Researcher: The target is a phasin family protein, or possibly one domain of it: MDVMTDQIWTNLADNAQKALEPVSKLNELFVANLQKVAEFQMDALKSYADLASSQFTALTEIHDADSLKDFLTRQTEVAGELSQKIMEDLRTLGEMGSEFREEVTKVMEEVRETVTDGNDTEKAA

The starting design is a 77-residue minibinder: ISRELIASIVSSNLSQFSLLLLEVFGAFAALASDDDDDDDGDDALERAIDAIEDALDRFEEVADEGLAEVEEIERRD

Predicted structure:
């Protein structure tokens, strides 16, 4: 019975699994981030599409100077409301990207520490 | 008030609204792919905010200019 061969095979399998774990974790983070971003973008784009539909409907109401003034007054109100919504939506989307990058960085640092700890353990012993 | 003036003012307002939406859609697309192209995610967010702020300002400016133009013409009449 070759105990040395079994030990080498077990160590090889452990090292291979450690090397593959970061790839699986990164893929998990990528999929989760894509789903989160896609749902947010779909909800936000639906809101913008509804607003665009309302703008085109408002066009049918313009037939004289008074209705034109009403339309333009409405547009300045829309600009203010839309300014706040767009800025918050973009900030939220950018924060999702920053959080994703931060989580990826943590996984990469875990990989580096795993390799470094293995070397330090060998050296310290 | 002439039909040509109404069409001009409405066309300007709708053009700026359309450009604003294109900037918003472009910013969403750029931020979604930012990790592929750039090391600095915060810069992508600021560039998108700046572009949208410029588009918002132009949208509001065109609406305000149109309103002022209509009010001036009505005072003449």
């Amino acid at each position: 019975m070759d105990v040395m061969t079994d030990q080498i095979w077990t160590n090889l399998a452990d090292n291979a699994q450690k090397a593959l774990e970061p790839v699986s974790k990164l893929n998990e983070l990528f999929v989760a981030n894509l789903q989160k971003v896609a749902e947010f973008q779909m909800d936000a784009l639906k809101s913008y599409a509804d607003l665009a539909s309302s703008q085109f409907t408002a066009l049918t109401e313009i037939h004289d100077a008074d209705s034109l003034k009403d339309f333009l007054t409405r547009q300045t109100e829309v600009a203010g409301e839309l300014s706040q919504k767009i800025m918050e939506d973009l900030r939220t989307l950018g924060e999702m990207g920053s959080e994703f990058r931060e989580e990826v960085t943590k996984v990469m640092e875990e990989v580096r520490e795993t390799v470094t700890d293995g070397n330090d353990t060998e050296k310290a012993a | 008030i002439s039909r040509e003036l109404i069409a001009s003012i409405v066309s300007s307002n709708l053009s700026q609204f359309s450009l604003l939406l294109l900037e918003v859609f472009g910013a969403f697309a750029a931020l979604a792919s930012d990790d592929d192209d750039d090391d600095d995610g915060d810069d992508a967010l600021e560039r998108a905010i700046d572009a949208i702020e410029d588009a918002l300002d132009r949208f509001e400016e065109v609406a305000d200019e149109g309103l002022a133009e209509v009010e001036e013409i009505e005072r003449r009449d």

Where do they meet?

Modeller: The binder's two helices lie along a largely nonpolar, helical surface of the target. It runs from the target's Leu68 and Leu72, past Gln75 and Tyr48, to Leu90 and Leu93. All structures here are computed, and every effect on binding is a judgement drawn from a predicted interface, with nothing measured.

Researcher: Taking the starting design as the baseline, is a binder with tyrosine in place of Leu31 worth pursuing?

Modeller: No, it is predicted to bind worse. Leu31, in the first helix, rests against the target's Leu93, while the tyrosine candidate has no reliable placement. A larger ring with a polar tip may suit that nonpolar contact poorly.

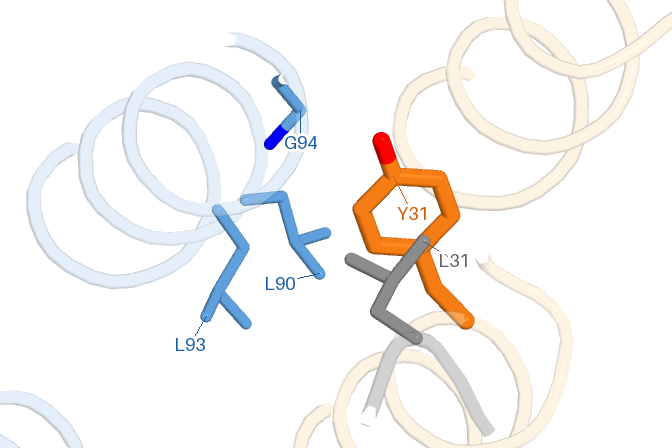
Tyrosine in place of Leu31 near target Leu90 and Leu93, with the old side chain gray, the new one orange and target residues blue. These views use one predicted model apiece and draw its polar contacts as dashes; only those that persist from model to model count as bonds in the text.

Researcher: Does leucine in place of Asn13 improve recognition of the target?

Modeller: No, predicted recognition worsens. Asn13, in the first helix, lies against the target's Phe71 and Gln75, and with leucine the binder's position becomes uncertain. Leucine cannot hydrogen bond through its side chain, which may matter beside a glutamine.

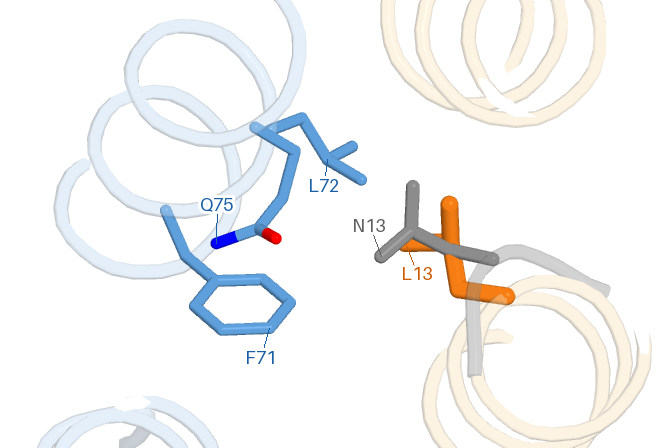
Leucine in place of Asn13, with target Phe71, Leu72 and Gln75.

Researcher: Is isoleucine in place of Phe28 bad news for binding?

Modeller: Neither good nor bad, by the prediction. Phe28, in the first helix, contacts the target's Gln41, Ala44, Tyr48, Asp89, Leu90 and Leu93, and its backbone hydrogen bonds to Gln41. Isoleucine only grazes most of these, and some second-helix contacts go too. The lost packing doesn't explain the level outcome, but the ring appears dispensable.

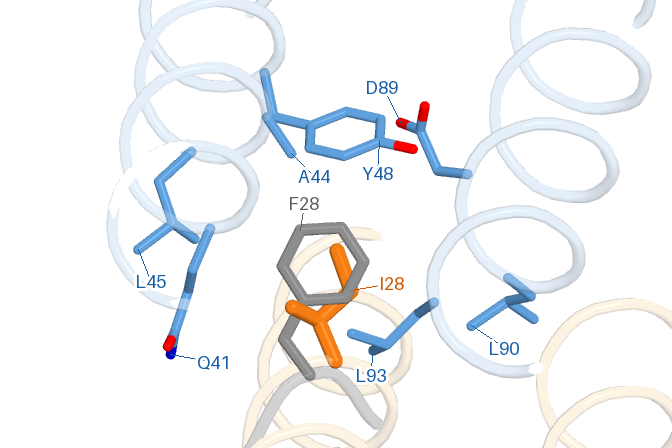
Isoleucine in place of Phe28, with target Gln41, Tyr48, Leu90 and Leu93.

Researcher: Is tryptophan in place of Ala63 worth pursuing?

Modeller: No, binding is expected to be far worse. Ala63, in the second helix, just reaches the target's Leu72, Gln75 and Thr76. The candidate finds no dependable fit, plausibly because the helices pass too close here for such a large ring.

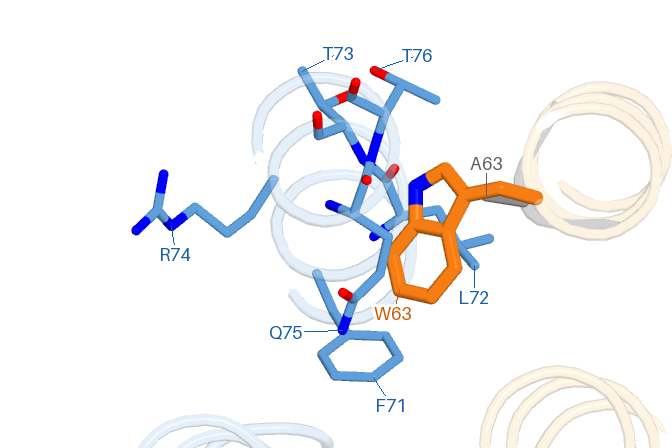
Tryptophan in place of Ala63, overlaid on the earlier design's pose beside target Leu72, Gln75 and Thr76.

Researcher: Does leucine in place of Phe28, with alanine in place of Asp35, improve recognition?

Modeller: Yes, modelled recognition improves, and this becomes the baseline. Leu28 keeps the backbone hydrogen bond to the target's Gln41 without the ring's broad packing. Asp35, late in the first helix, has no lasting contact, whereas alanine brushes the target's Asn33, Gly97, Phe100 and Arg101. Shedding a charge may ease that approach, but these light contacts hardly explain the gain, and neither substitution can be credited alone.

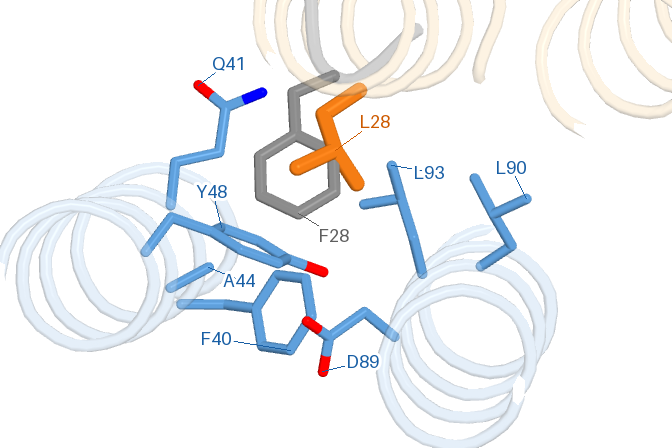
Leucine in place of Phe28, with target Gln41, Ala44, Tyr48 and Leu93.

Researcher: Is isoleucine in place of Leu21 bad news?

Modeller: Yes, the prediction is for weaker binding. Leu21, in the first helix, leans on the target's Tyr48, and isoleucine holds no steady contact. Elsewhere, packing is gained at the target's Leu90 and lost at its Ile86 and Lys69. Isoleucine branches nearer the backbone, so shape probably matters here as well as hydrophobicity.

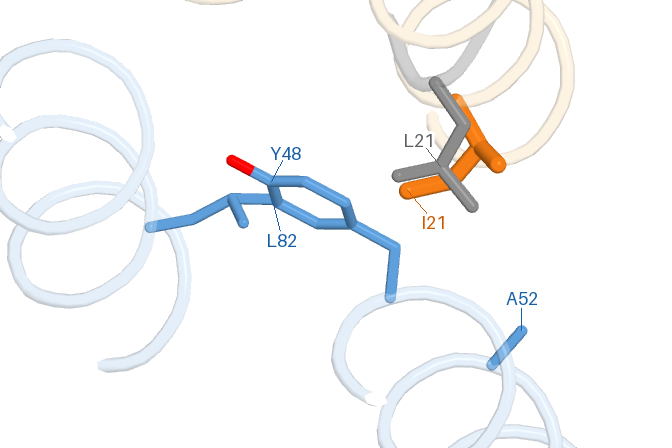
Isoleucine in place of Leu21, with target Tyr48, Ala52 and Leu82.

Researcher: Is serine in place of Asp37 worth pursuing?

Modeller: Not for binding, which is predicted to stay about the same. Asp37, at the end of the first helix, only skims the target's Arg101, and serine makes no lasting contact. Those opposite charges apparently contribute little, and Asp37 stays.

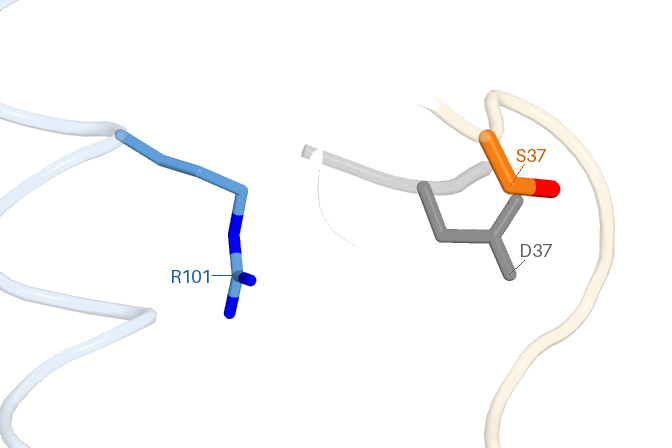
Serine in place of Asp37, with target Arg101.

Researcher: Does proline in place of Leu56 improve recognition?

Modeller: No, computed recognition is far worse. Leu56 sits midway along the second helix against the target's Ser83 and Ile86, while the proline candidate cannot be placed with confidence. Proline lacks the backbone hydrogen a helix needs, so it probably distorts the helix besides removing leucine's packing.

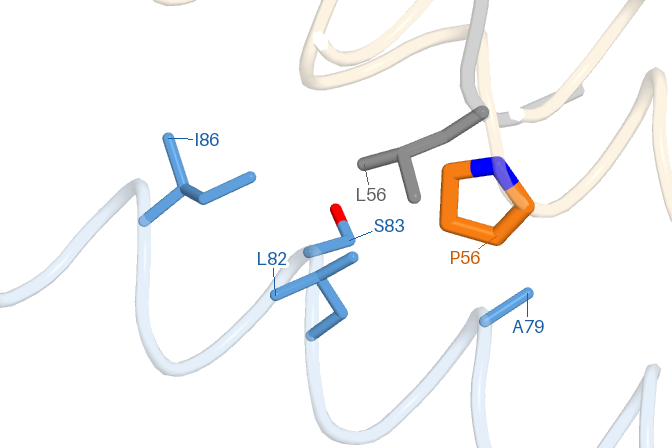
Proline in place of Leu56, with target Ala79, Leu82, Ser83 and Ile86.

Researcher: Is threonine in place of Asp36, with glutamine in place of Leu67, bad news?

Modeller: Yes, very bad news for predicted binding, and no trustworthy pose emerges. Asp36, near the first helix's end, only grazes the target's Phe100, but Leu67, in the second helix, nestles against the target's Lys69 and Leu72. A polar amide in that greasy contact is the likelier culprit, though the two effects aren't separated.

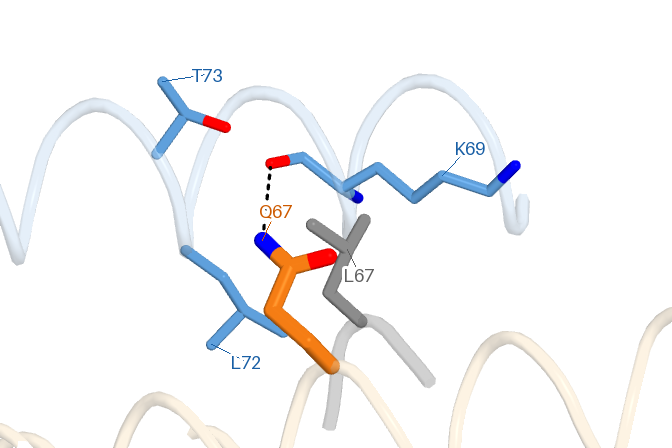
Glutamine in place of Leu67, with target Lys69, Leu72 and Thr73.

Researcher: Is valine in place of Asp36, with glycine in place of Asp38, worth pursuing?

Modeller: Yes, it is predicted to bind better, and both substitutions join the baseline. Where aspartate merely skims the target's Phe100, Val36 settles against the target's Phe30, Leu34 and Val37. In the loop, Asp38 has no steady partner, while glycine lightly meets the target's Phe100 and Arg101. The binder's Leu28, Leu31 and Ala32 also gain packing, though its Leu56 loses some. Valine plausibly suits that nonpolar patch and glycine may let the loop adjust, but the gain belongs to the pair.

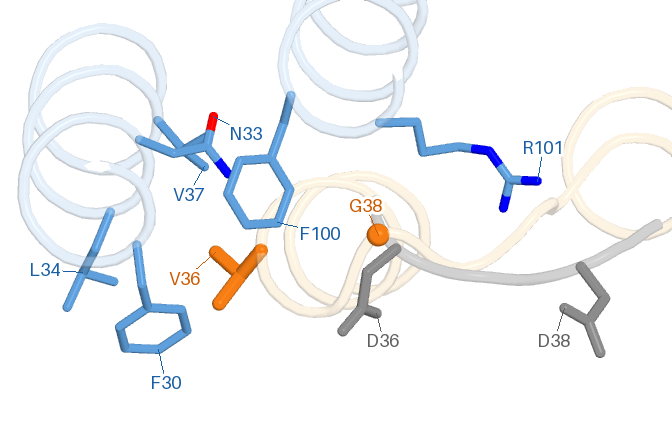
Valine in place of Asp36 and glycine in place of Asp38, with the old binder overlaid on the new pose near target Phe30, Leu34, Val37 and Arg101.

Researcher: Does tyrosine in place of Phe17 improve recognition?

Modeller: No, predicted recognition falls sharply. Phe17, in the first helix, sits among the target's Leu51, Ala52, Gln55 and Leu82, and with tyrosine the pose is unreliable. The only addition is a hydroxyl, which may lack room or a hydrogen-bond partner in that mostly nonpolar pocket.

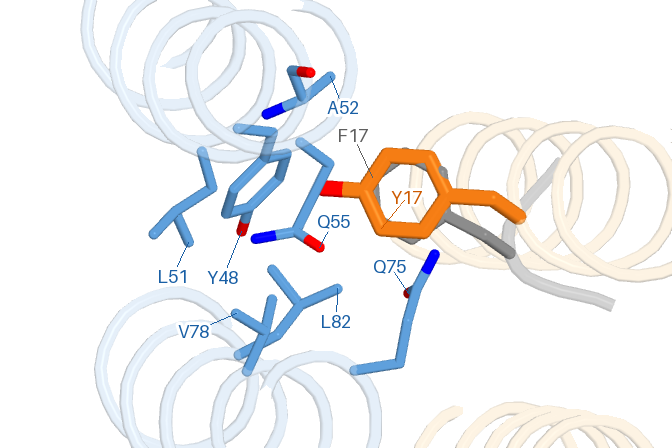
Tyrosine in place of Phe17, with target Leu51, Ala52, Gln55 and Leu82.

Researcher: Is tryptophan in place of Asn13 bad news?

Modeller: No, the prediction is good news, and this is the new baseline. Tryptophan keeps asparagine's contacts with the target's Phe71 and Gln75, reaches its Gln55 and Leu59, and hydrogen bonds to Gln75. The binder's Leu14 shifts from target Leu59 to Phe56, while its Phe17 and Leu21 lose some packing. Tryptophan offers a broad surface together with a hydrogen-bond donor, which may be why it helps where leucine, on an earlier baseline, does not.

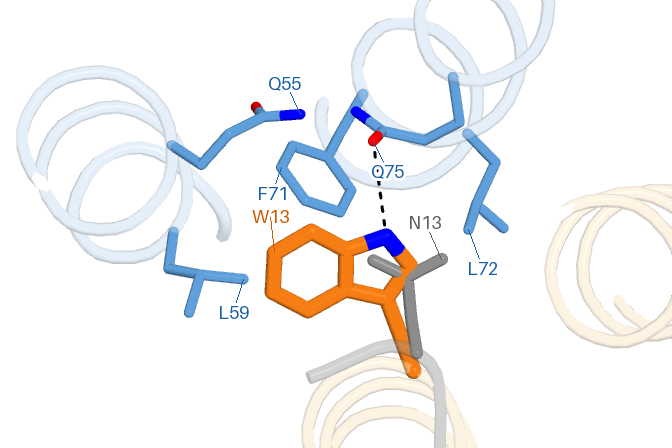
Tryptophan in place of Asn13, with target Gln55, Leu59, Phe71 and Gln75.

Researcher: Is alanine in place of Leu28, with isoleucine in place of the binder's Leu45, worth pursuing?

Modeller: No, modelled binding is far worse. Ala28 keeps the backbone hydrogen bond to the target's Gln41 but loses the packing on its Tyr48. In the second helix, isoleucine gives up leucine's contact with the target's Leu90. The binder's Leu20 gains a contact with target Leu82, apparently too little to compensate. Either loss could be responsible.

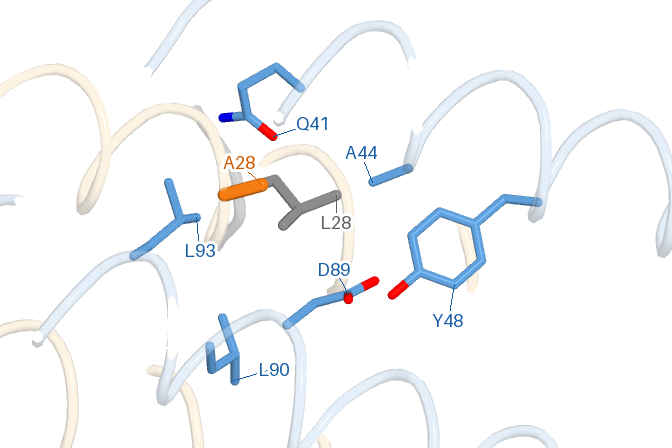
Alanine in place of Leu28, with target Gln41, Tyr48 and Leu90.

Researcher: Does valine in place of Ile52, with alanine in place of Phe59, improve recognition?

Modeller: No, it is expected to worsen greatly. Both lie in the second helix. Val52 retains isoleucine's contact with the target's Ile86, but Ala59 loses the ring's hold on the target's Gln75, Val78 and Ala79. The binder's Ala27 picks up target Leu90. The missing ring is the likelier cause, though it isn't tested alone.

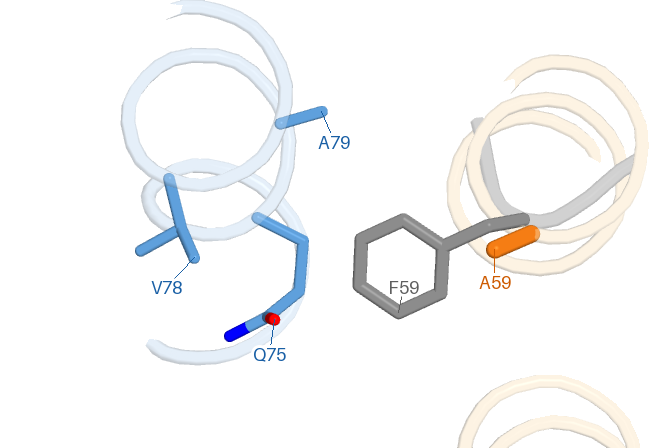
Alanine in place of Phe59, with target Gln75, Val78 and Ala79.

Researcher: Is leucine in place of Val10 bad news?

Modeller: Neither good nor bad, as computed, so Val10 stays. Early in the first helix, valine only brushes the target's Leu59, Ile62 and Leu68. The longer leucine presses against all of them and the target's Phe71. There seems to be room for it, but the extra contact brings no predicted gain.

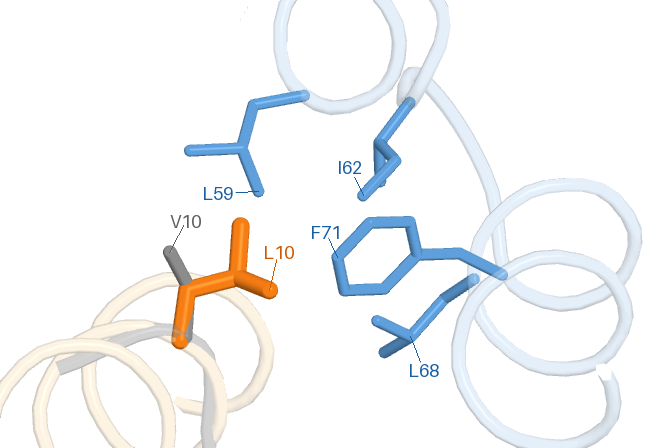
Leucine in place of Val10, with target Leu59, Ile62, Leu68 and Phe71.

Researcher: Is methionine in place of Phe25 worth pursuing?

Modeller: Not for binding, where the prediction barely moves, so Phe25 stays. Both side chains reach from the first helix to the target's Leu45 and Tyr48. A flexible nonpolar chain seems to cover that surface as well as a ring.

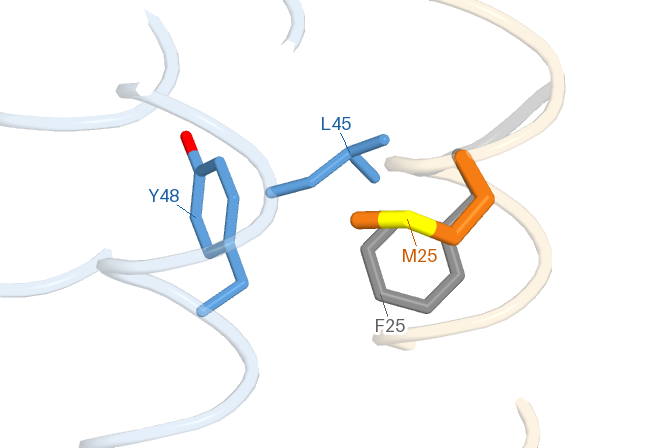
Methionine in place of Phe25, with target Leu45 and Tyr48.

Researcher: Does aspartate in place of Leu28, with serine in place of Val70, improve recognition?

Modeller: No, predicted recognition is much worse, with no settled pose. Leu28 lies against the target's Tyr48, and Val70, late in the second helix, against its Leu68 and Lys69. Both nonpolar contacts become polar, and the aspartate might also be repelled by the target's Asp89. The blame can't be divided.

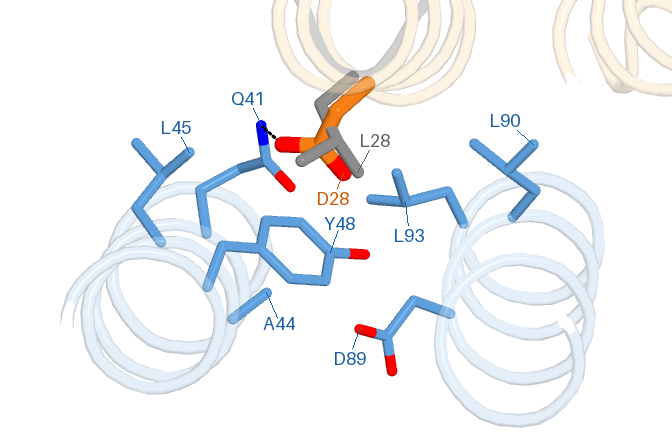
Aspartate in place of Leu28, with target Gln41, Tyr48, Asp89 and Leu93.

Researcher: Is glutamine in place of Leu20, with glycine in place of Ala35, bad news?

Modeller: Yes, expected binding drops steeply, and the placement is uncertain. Leu20, in the first helix, lightly touches the target's Leu82 and Ile86, and Ala35's backbone hydrogen bonds to the target's Asn33. Glutamine brings polarity to a greasy spot, and glycine may loosen the helix end. Either or both could matter.

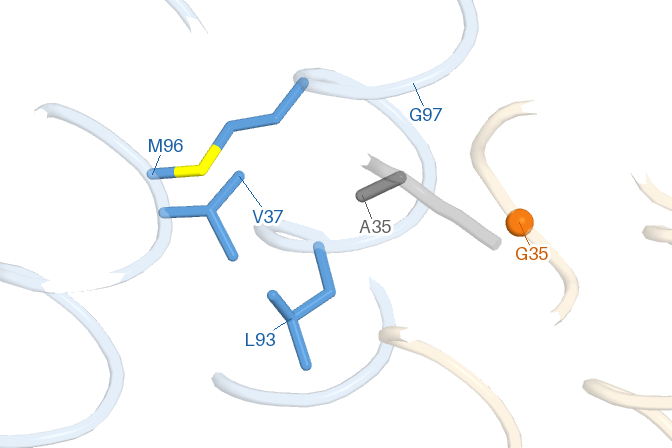
Glycine in place of Ala35, overlaid on the earlier design's pose near target Val37, Leu93, Met96 and Gly97.

Researcher: Which design comes out best overall?

Modeller: The one carrying Trp13, Leu28, Ala35, Val36 and Gly38. Its interface is confidently modelled, and it is predicted to bind far better than the start: ISRELIASIVSSWLSQFSLLLLEVFGALAALASDAVDGDDGDDALERAIDAIEDALDRFEEVADEGLAEVEEIERRD

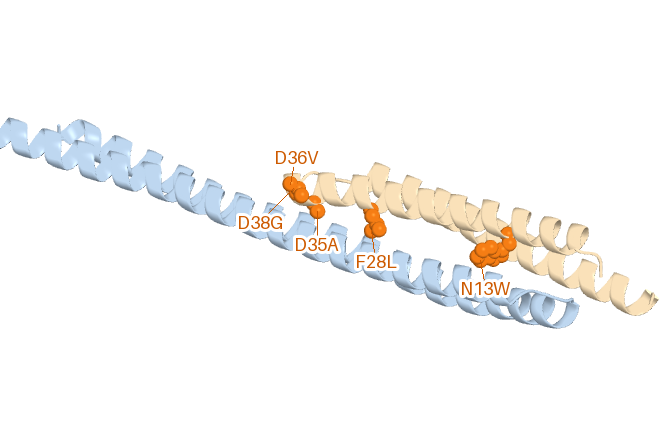
The whole final complex, with the target pale blue, the binder pale orange and side chains that differ from the start as orange spheres.

Researcher: What does this target want from a binder?

Modeller: The predictions favor two intact helices presenting a long nonpolar face. On the binder's first helix, they favor tryptophan at 13, able to pack and hydrogen bond with target Gln75, phenylalanine at 17, and leucine at 21 and 31. Position 25 accepts phenylalanine or methionine, and 28 appears to need a sizeable nonpolar side chain beside target Tyr48. On the second helix, they favor keeping Leu56 and a small residue at 63.

Evidence from paired substitutions is less certain. It supports the binder's Leu20, Leu45, Phe59, Leu67 and Val70, along with Ala35, Val36 and Gly38 replacing aspartates near the target's Phe30, Leu34 and Val37.

The predictions argue against tyrosine at binder positions 17 and 31, great bulk at 63, proline within the helix, and polar or much smaller side chains at the main nonpolar contacts.